# Fitting a helical minibinder to a PIN domain surface

How does a binder cover a small hydrophobic patch surrounded by charged and polar side chains? It has to bury the nonpolar surface without stranding its polar neighbors away from water. That was the problem posed by this target, a PIN domain-containing protein from the Terrabacteria group.

Target sequence: MKALVDTCIIVDFLQAREPFAESARAVLRAAAAELCLCCITAKSATDIYYLTHRCTHNDKESRSKLEQLLSIVGMLDSAADDVLRAIPSEVSDFEDAVMIETAVRSGMDCIITRNTKDYARSVIPVYTPEQFVQLLEQEG

Starting minibinder, 72 residues: SRFARQTAQLDKEMKAAVKNGASKAELQALFQRTLKVSKEITATGDKSPLARSLLRNLKLIRYEIIVAKPAN

A model of the two together, with the target as the first chain:
């Protein structure tokens, strides 16, 4: 199963943001064990760097944390077509619309996010971290 | 085979490190040792399950490094 992981889940994981960090850790643990393939977008990688740097105030440390993350998760290209297809989309949040288009183009099976209502118009399944882990446990 | 023994030992050490809450430094050292053996197996062209097992262990060790609490 191939899942595109929303930026907020990654930030929950990296910054240990409770109460959300426990379920984010469960998703990333499953990815590290190769029970699934989890990916972020290249666009999300820049957001993750920015948010990490705001905590560390250190460029080398922030790049190192991103590199460590990328040893566990895959990274998808962000393409101009994702943006172009997102522009006429009825998805209310534009960044979410772009992420959906990237997920569809890249052949992802689902999106993982805390805010499934923001993805109500997604053409692919959307799960909370808890729902996704439960799905893996049933399959496996 | 020497690779089979090395892989079994590294797997045992990884499981012990996770169970005992190894420090970030201990996990980093285990990562480097695991990576070295993984590269040696790959250099021989060996496509056995041993190479795959070590690649998976590298990801698990990386996860443990990320979630490890900072050193005092």

All structures and binding outcomes here came from computation, and none was measured.

Initially, the binder's helix 3 lay across target Phe13, Leu28, Ala32, Ala33 and Ile72, bordered by target Arg25, Arg29, Glu34 and Gln68. Each variant was made from, and compared with, the best design so far, called the template. Residues belong to the binder unless marked as the target's.

## K59F/L60F/I66M

In helix 3, Lys59 touched target Ala32 and formed a salt bridge with target Glu34, Leu60 covered target Ala32 and Ala33, and Ile66 met target Phe13 and Gln68. The variant ranked worse. It could not be placed reliably on the target, so losing the charge pair was only a possible cause.

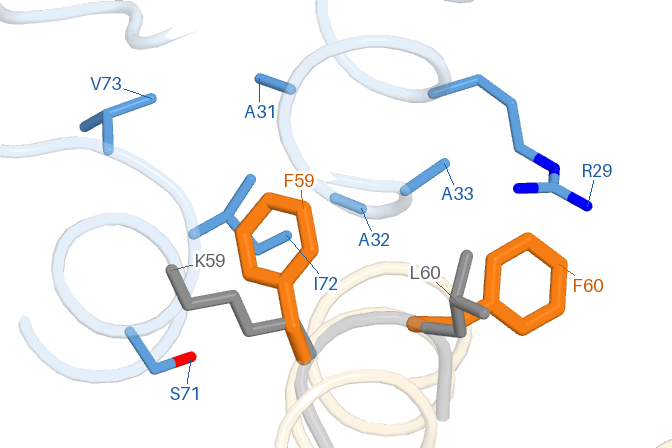
K59F and L60F overlaid on the earlier pose near target Arg29, Ala32, Ala33 and Ile72, with old side chains gray, new ones orange and target residues blue. Dashes in these pictures mark polar contacts in a single prediction; the text counts only contacts that most of the models share.

## R56K/K59R/V67L

Arg56 rested against target Ala33 and Glu34, Lys59 paired with that glutamate, and Val67 touched target Phe13 and Arg25. The calculation disfavored these swaps and gave no dependable binding geometry. Since charge and hydrophobic character were preserved, side-chain shape may have mattered.

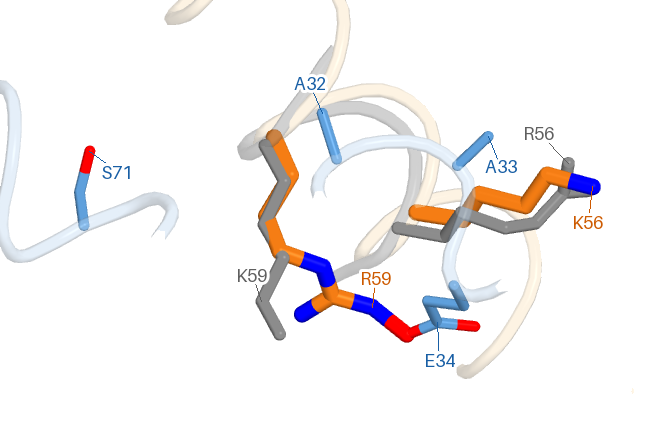
K59R and R56K beside target Ala32, Ala33, Glu34 and Ser71.

## R52K/L60F/I66A

Arg52 in helix 3 had no lasting target contact, Leu60 covered the two target alanines, and Ile66 met target Phe13 and Gln68. This combination ranked far worse, and its position on the target was uncertain. Shortening Ile66 plausibly left a hydrophobic gap, though that mutation was not isolated.

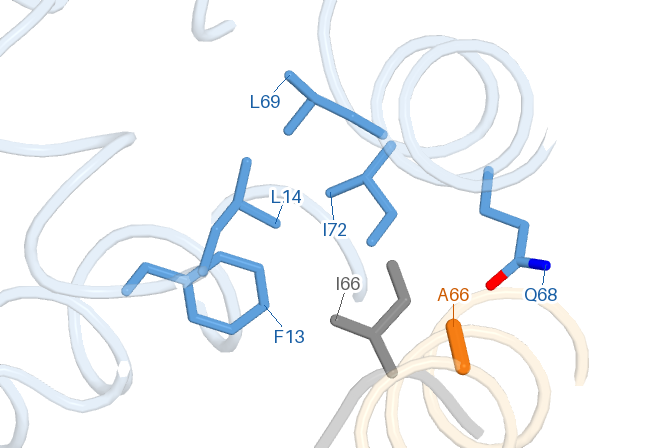
I66A among target Phe13, Leu14, Gln68, Leu69 and Ile72.

## R56V/K59W/R62A

Arg56 and Lys59 both contacted target Glu34, while Arg62, further along helix 3, leaned on target Gln68 and Ile72. Replacing all three was disfavored. No reliable complex emerged, but removing positive charge beside a glutamate could have contributed.

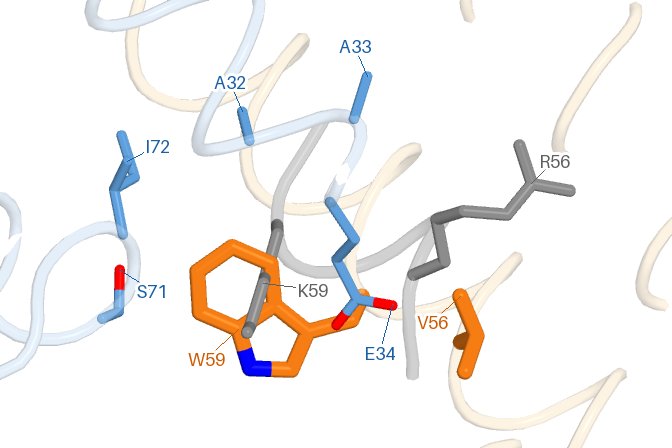
K59W and R56V overlaid on the earlier pose near target Ala32, Ala33 and Glu34.

## R56V/K59Q/R62H

The same three residues, which had touched target Glu34, Gln68 and Ile72 among others, were changed with more polar choices at 59 and 62. The result ranked far worse, again without a trustworthy placement. Glutamine can hydrogen bond but cannot replace a salt bridge. Still, Lys59 was never changed alone, so its share of the loss remained unknown.

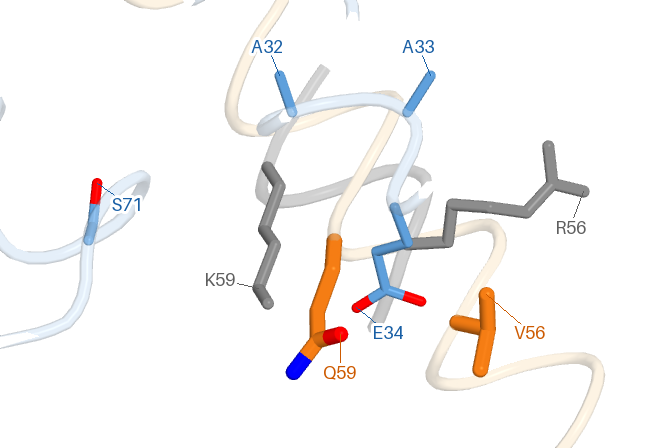
K59Q and R56V overlaid on the earlier pose near target Ala32, Ala33 and Glu34.

## L60F

Leu60, lying over target Ala32 and Ala33, was now mutated by itself. The ranking was essentially unchanged. Phenylalanine kept both contacts and reached target Arg29, while Lys59 picked up target Ile72. This tolerance suggested that the earlier losses involving L60F arose from the accompanying mutations or their combination.

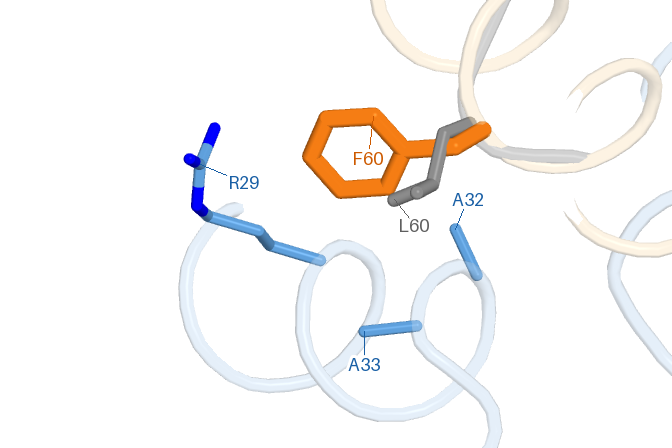
L60F against target Arg29, Ala32 and Ala33.

## L60M

The same leucine over the target's alanine pair became a flexible methionine. This variant ranked about level with the template, which remained the starting design. Met60 also reached target Arg29, while Tyr63 lost its hydrogen bond to the backbone of target Arg25. Position 60 appeared to accept several hydrophobic shapes.

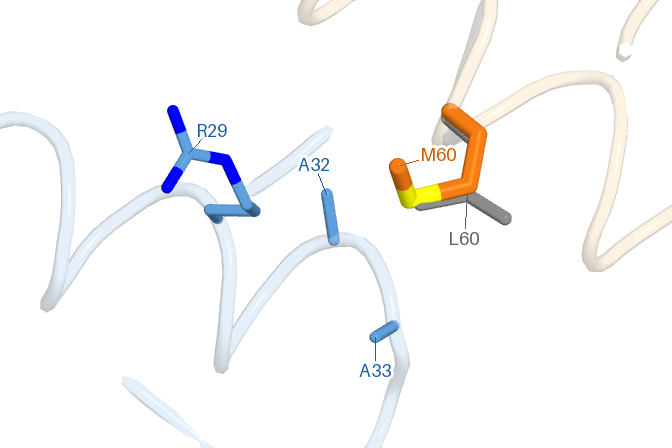
L60M against target Arg29, Ala32 and Ala33.

## L35Y

Leu35 sat in helix 2 without a consistent target contact. Tyrosine there was strongly favored by the calculation, and the variant became the template.

Tyr35 lay against target Glu67 and Ser71. On the same helix, Phe31 gained contact with target Glu67 and Gln68, and Lys24 formed a salt bridge with target Glu61. In exchange, Arg62 left target Gln68 and Ile72, and Lys59 fitted less closely against target Glu34. The longer side chain, a ring with a polar tip, probably suited this polar edge and helped recruit a second helix into the interface.

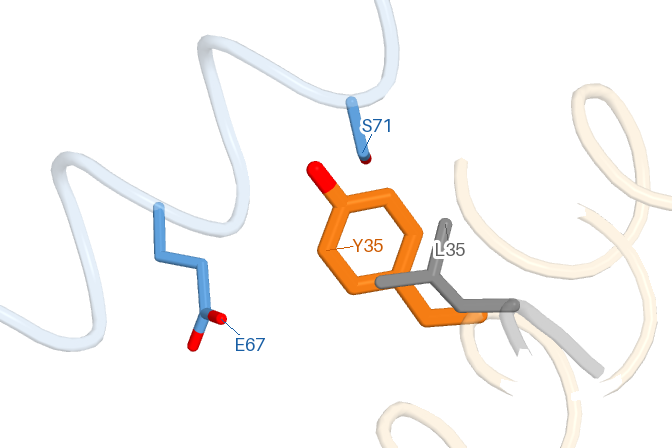
L35Y beside target Glu67 and Ser71, with the old binder overlaid on the new pose.

## K69I

Lys69, in the loop after helix 3, had no regular partner on the target. The isoleucine variant ranked better and was carried forward. Ile69 only grazed target Gln68, while Ala71 gained contact with target Gln15. The tail may have settled more favorably, or benefited from shedding a positive charge near target Lys65.

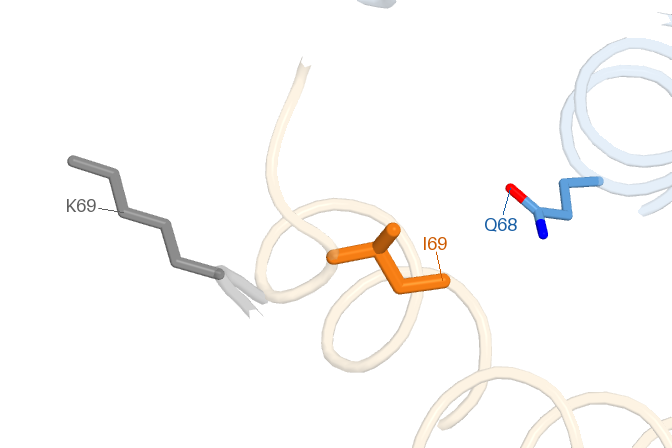
K69I near target Gln68.

## S1N

Ser1, at the binder's amino terminus, made no persistent target contact. Asparagine was neither favored nor disfavored and was not kept. It found no partner either, as might be expected away from the interface.

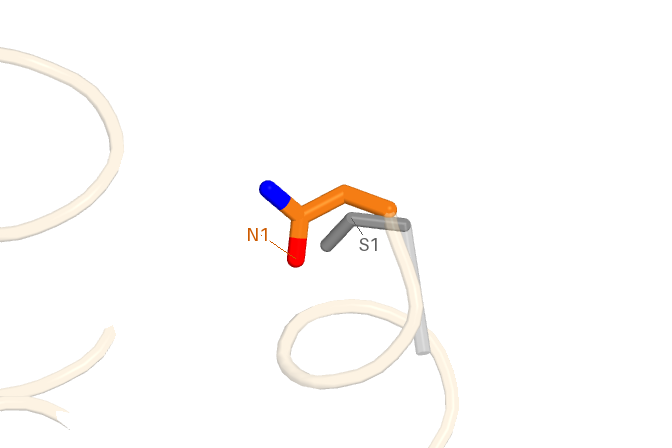
S1N, with no target residue close enough to draw.

## K24R/Y63A/A71S

Lys24 paired with target Glu61, and Ala71 touched target Gln15. Tyr63 in helix 3 nestled among target Phe13, Leu28, Arg29 and Ala32, hydrogen bonding to the backbone of target Arg25. The calculation strongly disfavored this variant.

Ala63 reached only target Leu28. Arg24 kept the salt bridge but approached the like charge of target Lys65, and Ser71 preserved the tail contact. Glu64 gained contact with target Arg29, while helix 2 lost interactions with target Glu67 and Ser71. Removing the aromatic ring seemed the likeliest cause, although the three effects could not be separated.

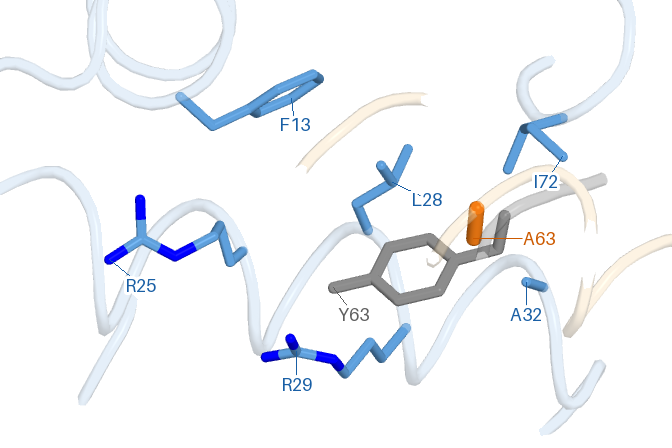
Y63A among target Phe13, Arg25, Leu28, Arg29, Ala32 and Ile72.

## F31N/R62G/I69E

In this template, Phe31 covered target Gln68 and Ser71, Arg62 touched target Ser71 and hydrogen bonded to its backbone, and Ile69 brushed target Gln68. Together the mutations ranked far worse.

Asn31 retained only target Gln68, and Gly62 lost contact. Glu69 paired with target Lys65 but sat near the negative charge of target Glu61. Gln32 switched its hydrogen bond from target Glu67 to target Ser64. Lost aromatic surface, a helix loosened by glycine and charge repulsion were all plausible costs.

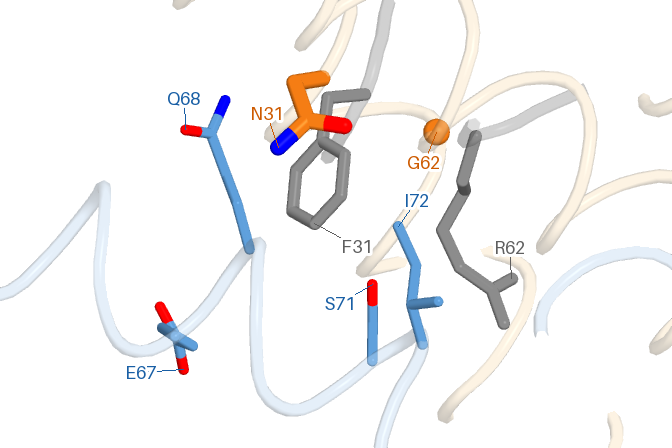
F31N and R62G near target Glu67, Gln68, Ser71 and Ile72.

## R62S

Here only Arg62, with its hydrogen bond to the backbone of target Ser71, was replaced. The variant ranked about the same, and the template stayed. Ser62 lost the bond and scarcely reached that residue, suggesting that the arginine's contacts were dispensable and did not by themselves explain the preceding loss.

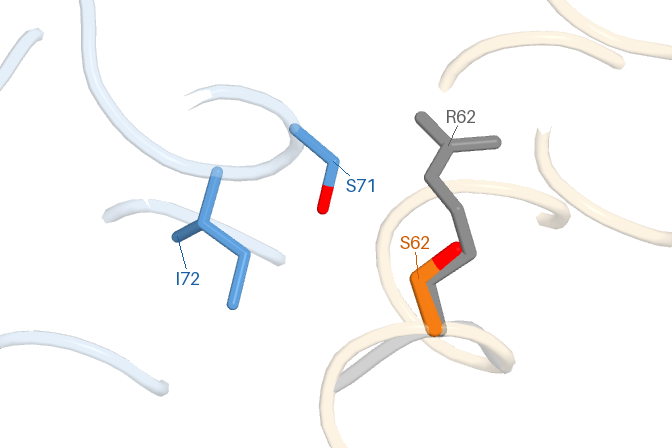
R62S beside target Ser71 and Ile72.

## V18I/Q28N/T34V

Val18 in helix 1 and Thr34 in helix 2 had no stable target contacts, while Gln28 in helix 2 skimmed target Ser64 and Gln68. The calculation favored this set, and all three mutations entered the template.

Asn28 hydrogen bonded to target Gln68, and Arg62 added a hydrogen bond to target Ser71. Ile18 and Val34 stayed off the interface. The shorter amide may have fitted its partner better, or the other two mutations may have improved the binder's own packing.

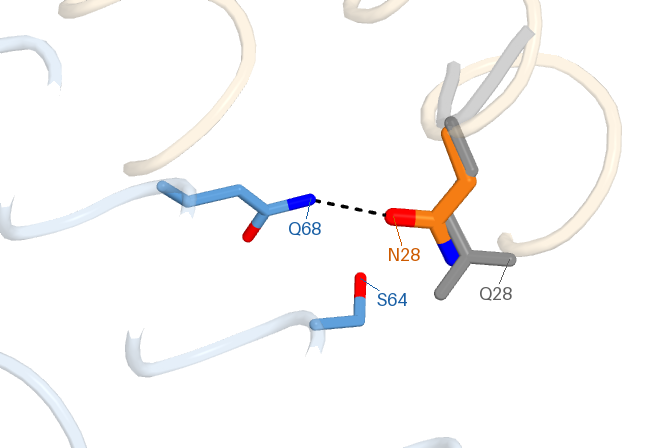
Q28N near target Ser64 and Gln68.

## Y63T

Tyr63, seated among target Phe13, Leu28, Arg29 and Ala32, was changed alone. Threonine ranked far worse. It touched target Arg29, Ala32 and Ile72 but lost target Phe13, Leu28 and the backbone hydrogen bond. A short, branched side chain apparently could not fill the ring's space, consistent with the earlier variant containing Y63A.

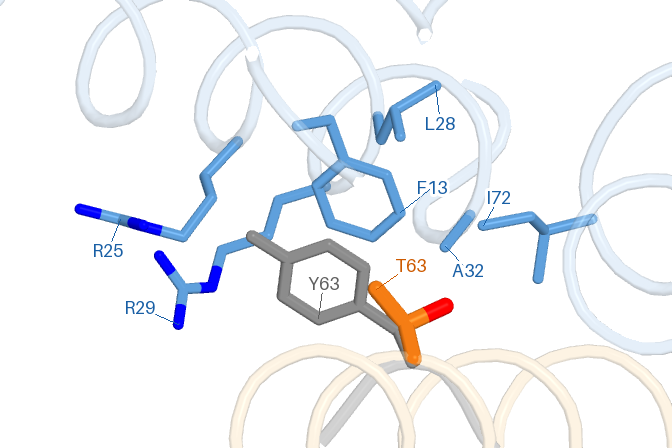
Y63T among target Phe13, Arg25, Leu28, Arg29, Ala32 and Ile72.

## F31T/Y35L/K39R

Along helix 2, Phe31 met target Gln68 and Ser71, Tyr35 met target Glu67 and Ser71, and Lys39 just reached target Glu67. This variant was heavily disfavored. Thr31 and Leu35 made only glancing contact with target Gln68 and Ser71, respectively, and Arg39 held no partner. Stripping both rings probably undid much of what helix 2 contributed, in keeping with the gain from L35Y alone.

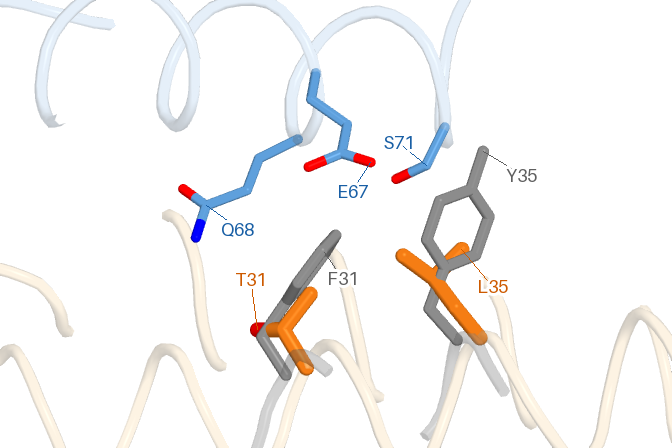
F31T and Y35L beside target Glu67, Gln68 and Ser71.

## Y63F

This mutation removed only the hydroxyl through which Tyr63 bonded to the backbone of target Arg25. The calculation showed no real preference, so tyrosine stayed. Phe63 contacted target Phe13, Arg25, Leu28, Arg29 and Ala32. Set beside Y63T, this implied that the ring mattered much more than the hydrogen bond.

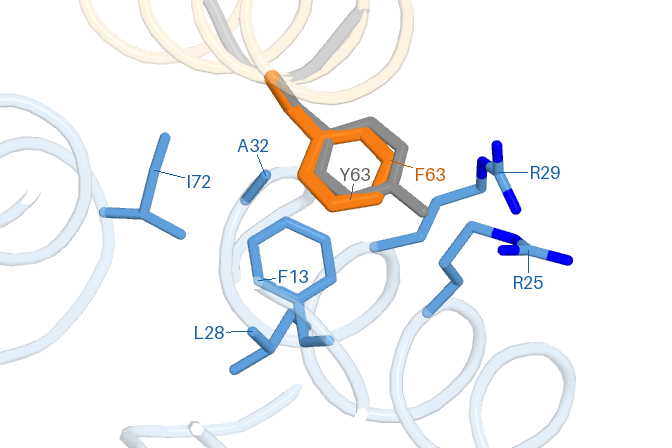
Y63F among target Phe13, Arg25, Leu28, Arg29, Ala32 and Ile72.

## N72A

Asn72, at the end of the binder's tail, hydrogen bonded to target Glu61. Alanine left the ranking about where it was and was not adopted. It rested against target Cys55 and Thr56 instead, perhaps trading one modest interaction for another.

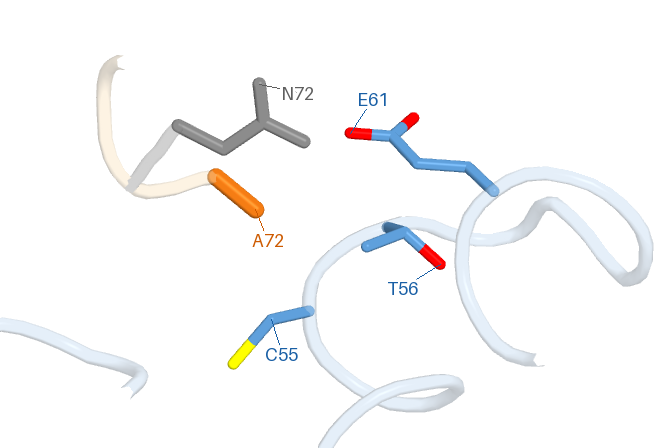
N72A near target Cys55, Thr56 and Glu61.

## The best design: V18I/Q28N/T34V/L35Y/K69I

The design carrying these five mutations ranked far better than the start, and its interface was predicted with confidence.

Final sequence: SRFARQTAQLDKEMKAAIKNGASKAELNALFQRVYKVSKEITATGDKSPLARSLLRNLKLIRYEIIVAIPAN

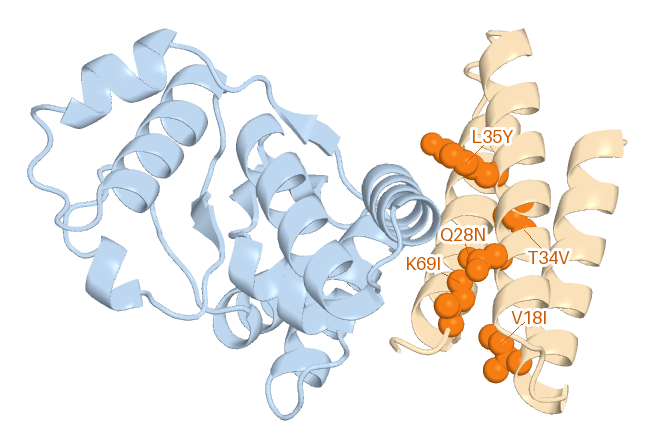
The whole final complex, with the target pale blue, the binder pale orange and side chains that differ from the start as orange spheres.

## What this target wants from a binder

The predictions favored an interface built from two helices. On helix 3, they called for an aromatic ring at 63 against target Phe13 and Leu28, with tyrosine and phenylalanine about equal. Hydrophobic residues at 60, 66 and 67 surrounded it, although extra bulk at 60 brought no gain. On helix 2, tyrosine at 35 gave the clearest improvement in predicted binding, joining Phe31 over target Glu67, Gln68 and Ser71.

Around the rim, the favored design paired Lys24, Lys59 and Glu64 with target Glu61, Glu34 and Arg29, respectively, and placed the amides of Asn28 and Gln32 against target Gln68 and Glu67. None of these was tested alone. Isoleucine was preferred over lysine at 69, while positions 1, 62 and 72 tolerated the single mutations tried.

The predictions argued most directly against a small residue at 63. With less certainty, because the mutations came in groups, they also disfavored shrinking Phe31 or Ile66, replacing Lys59, and introducing glycine into helix 3 or a negative charge near target Glu61.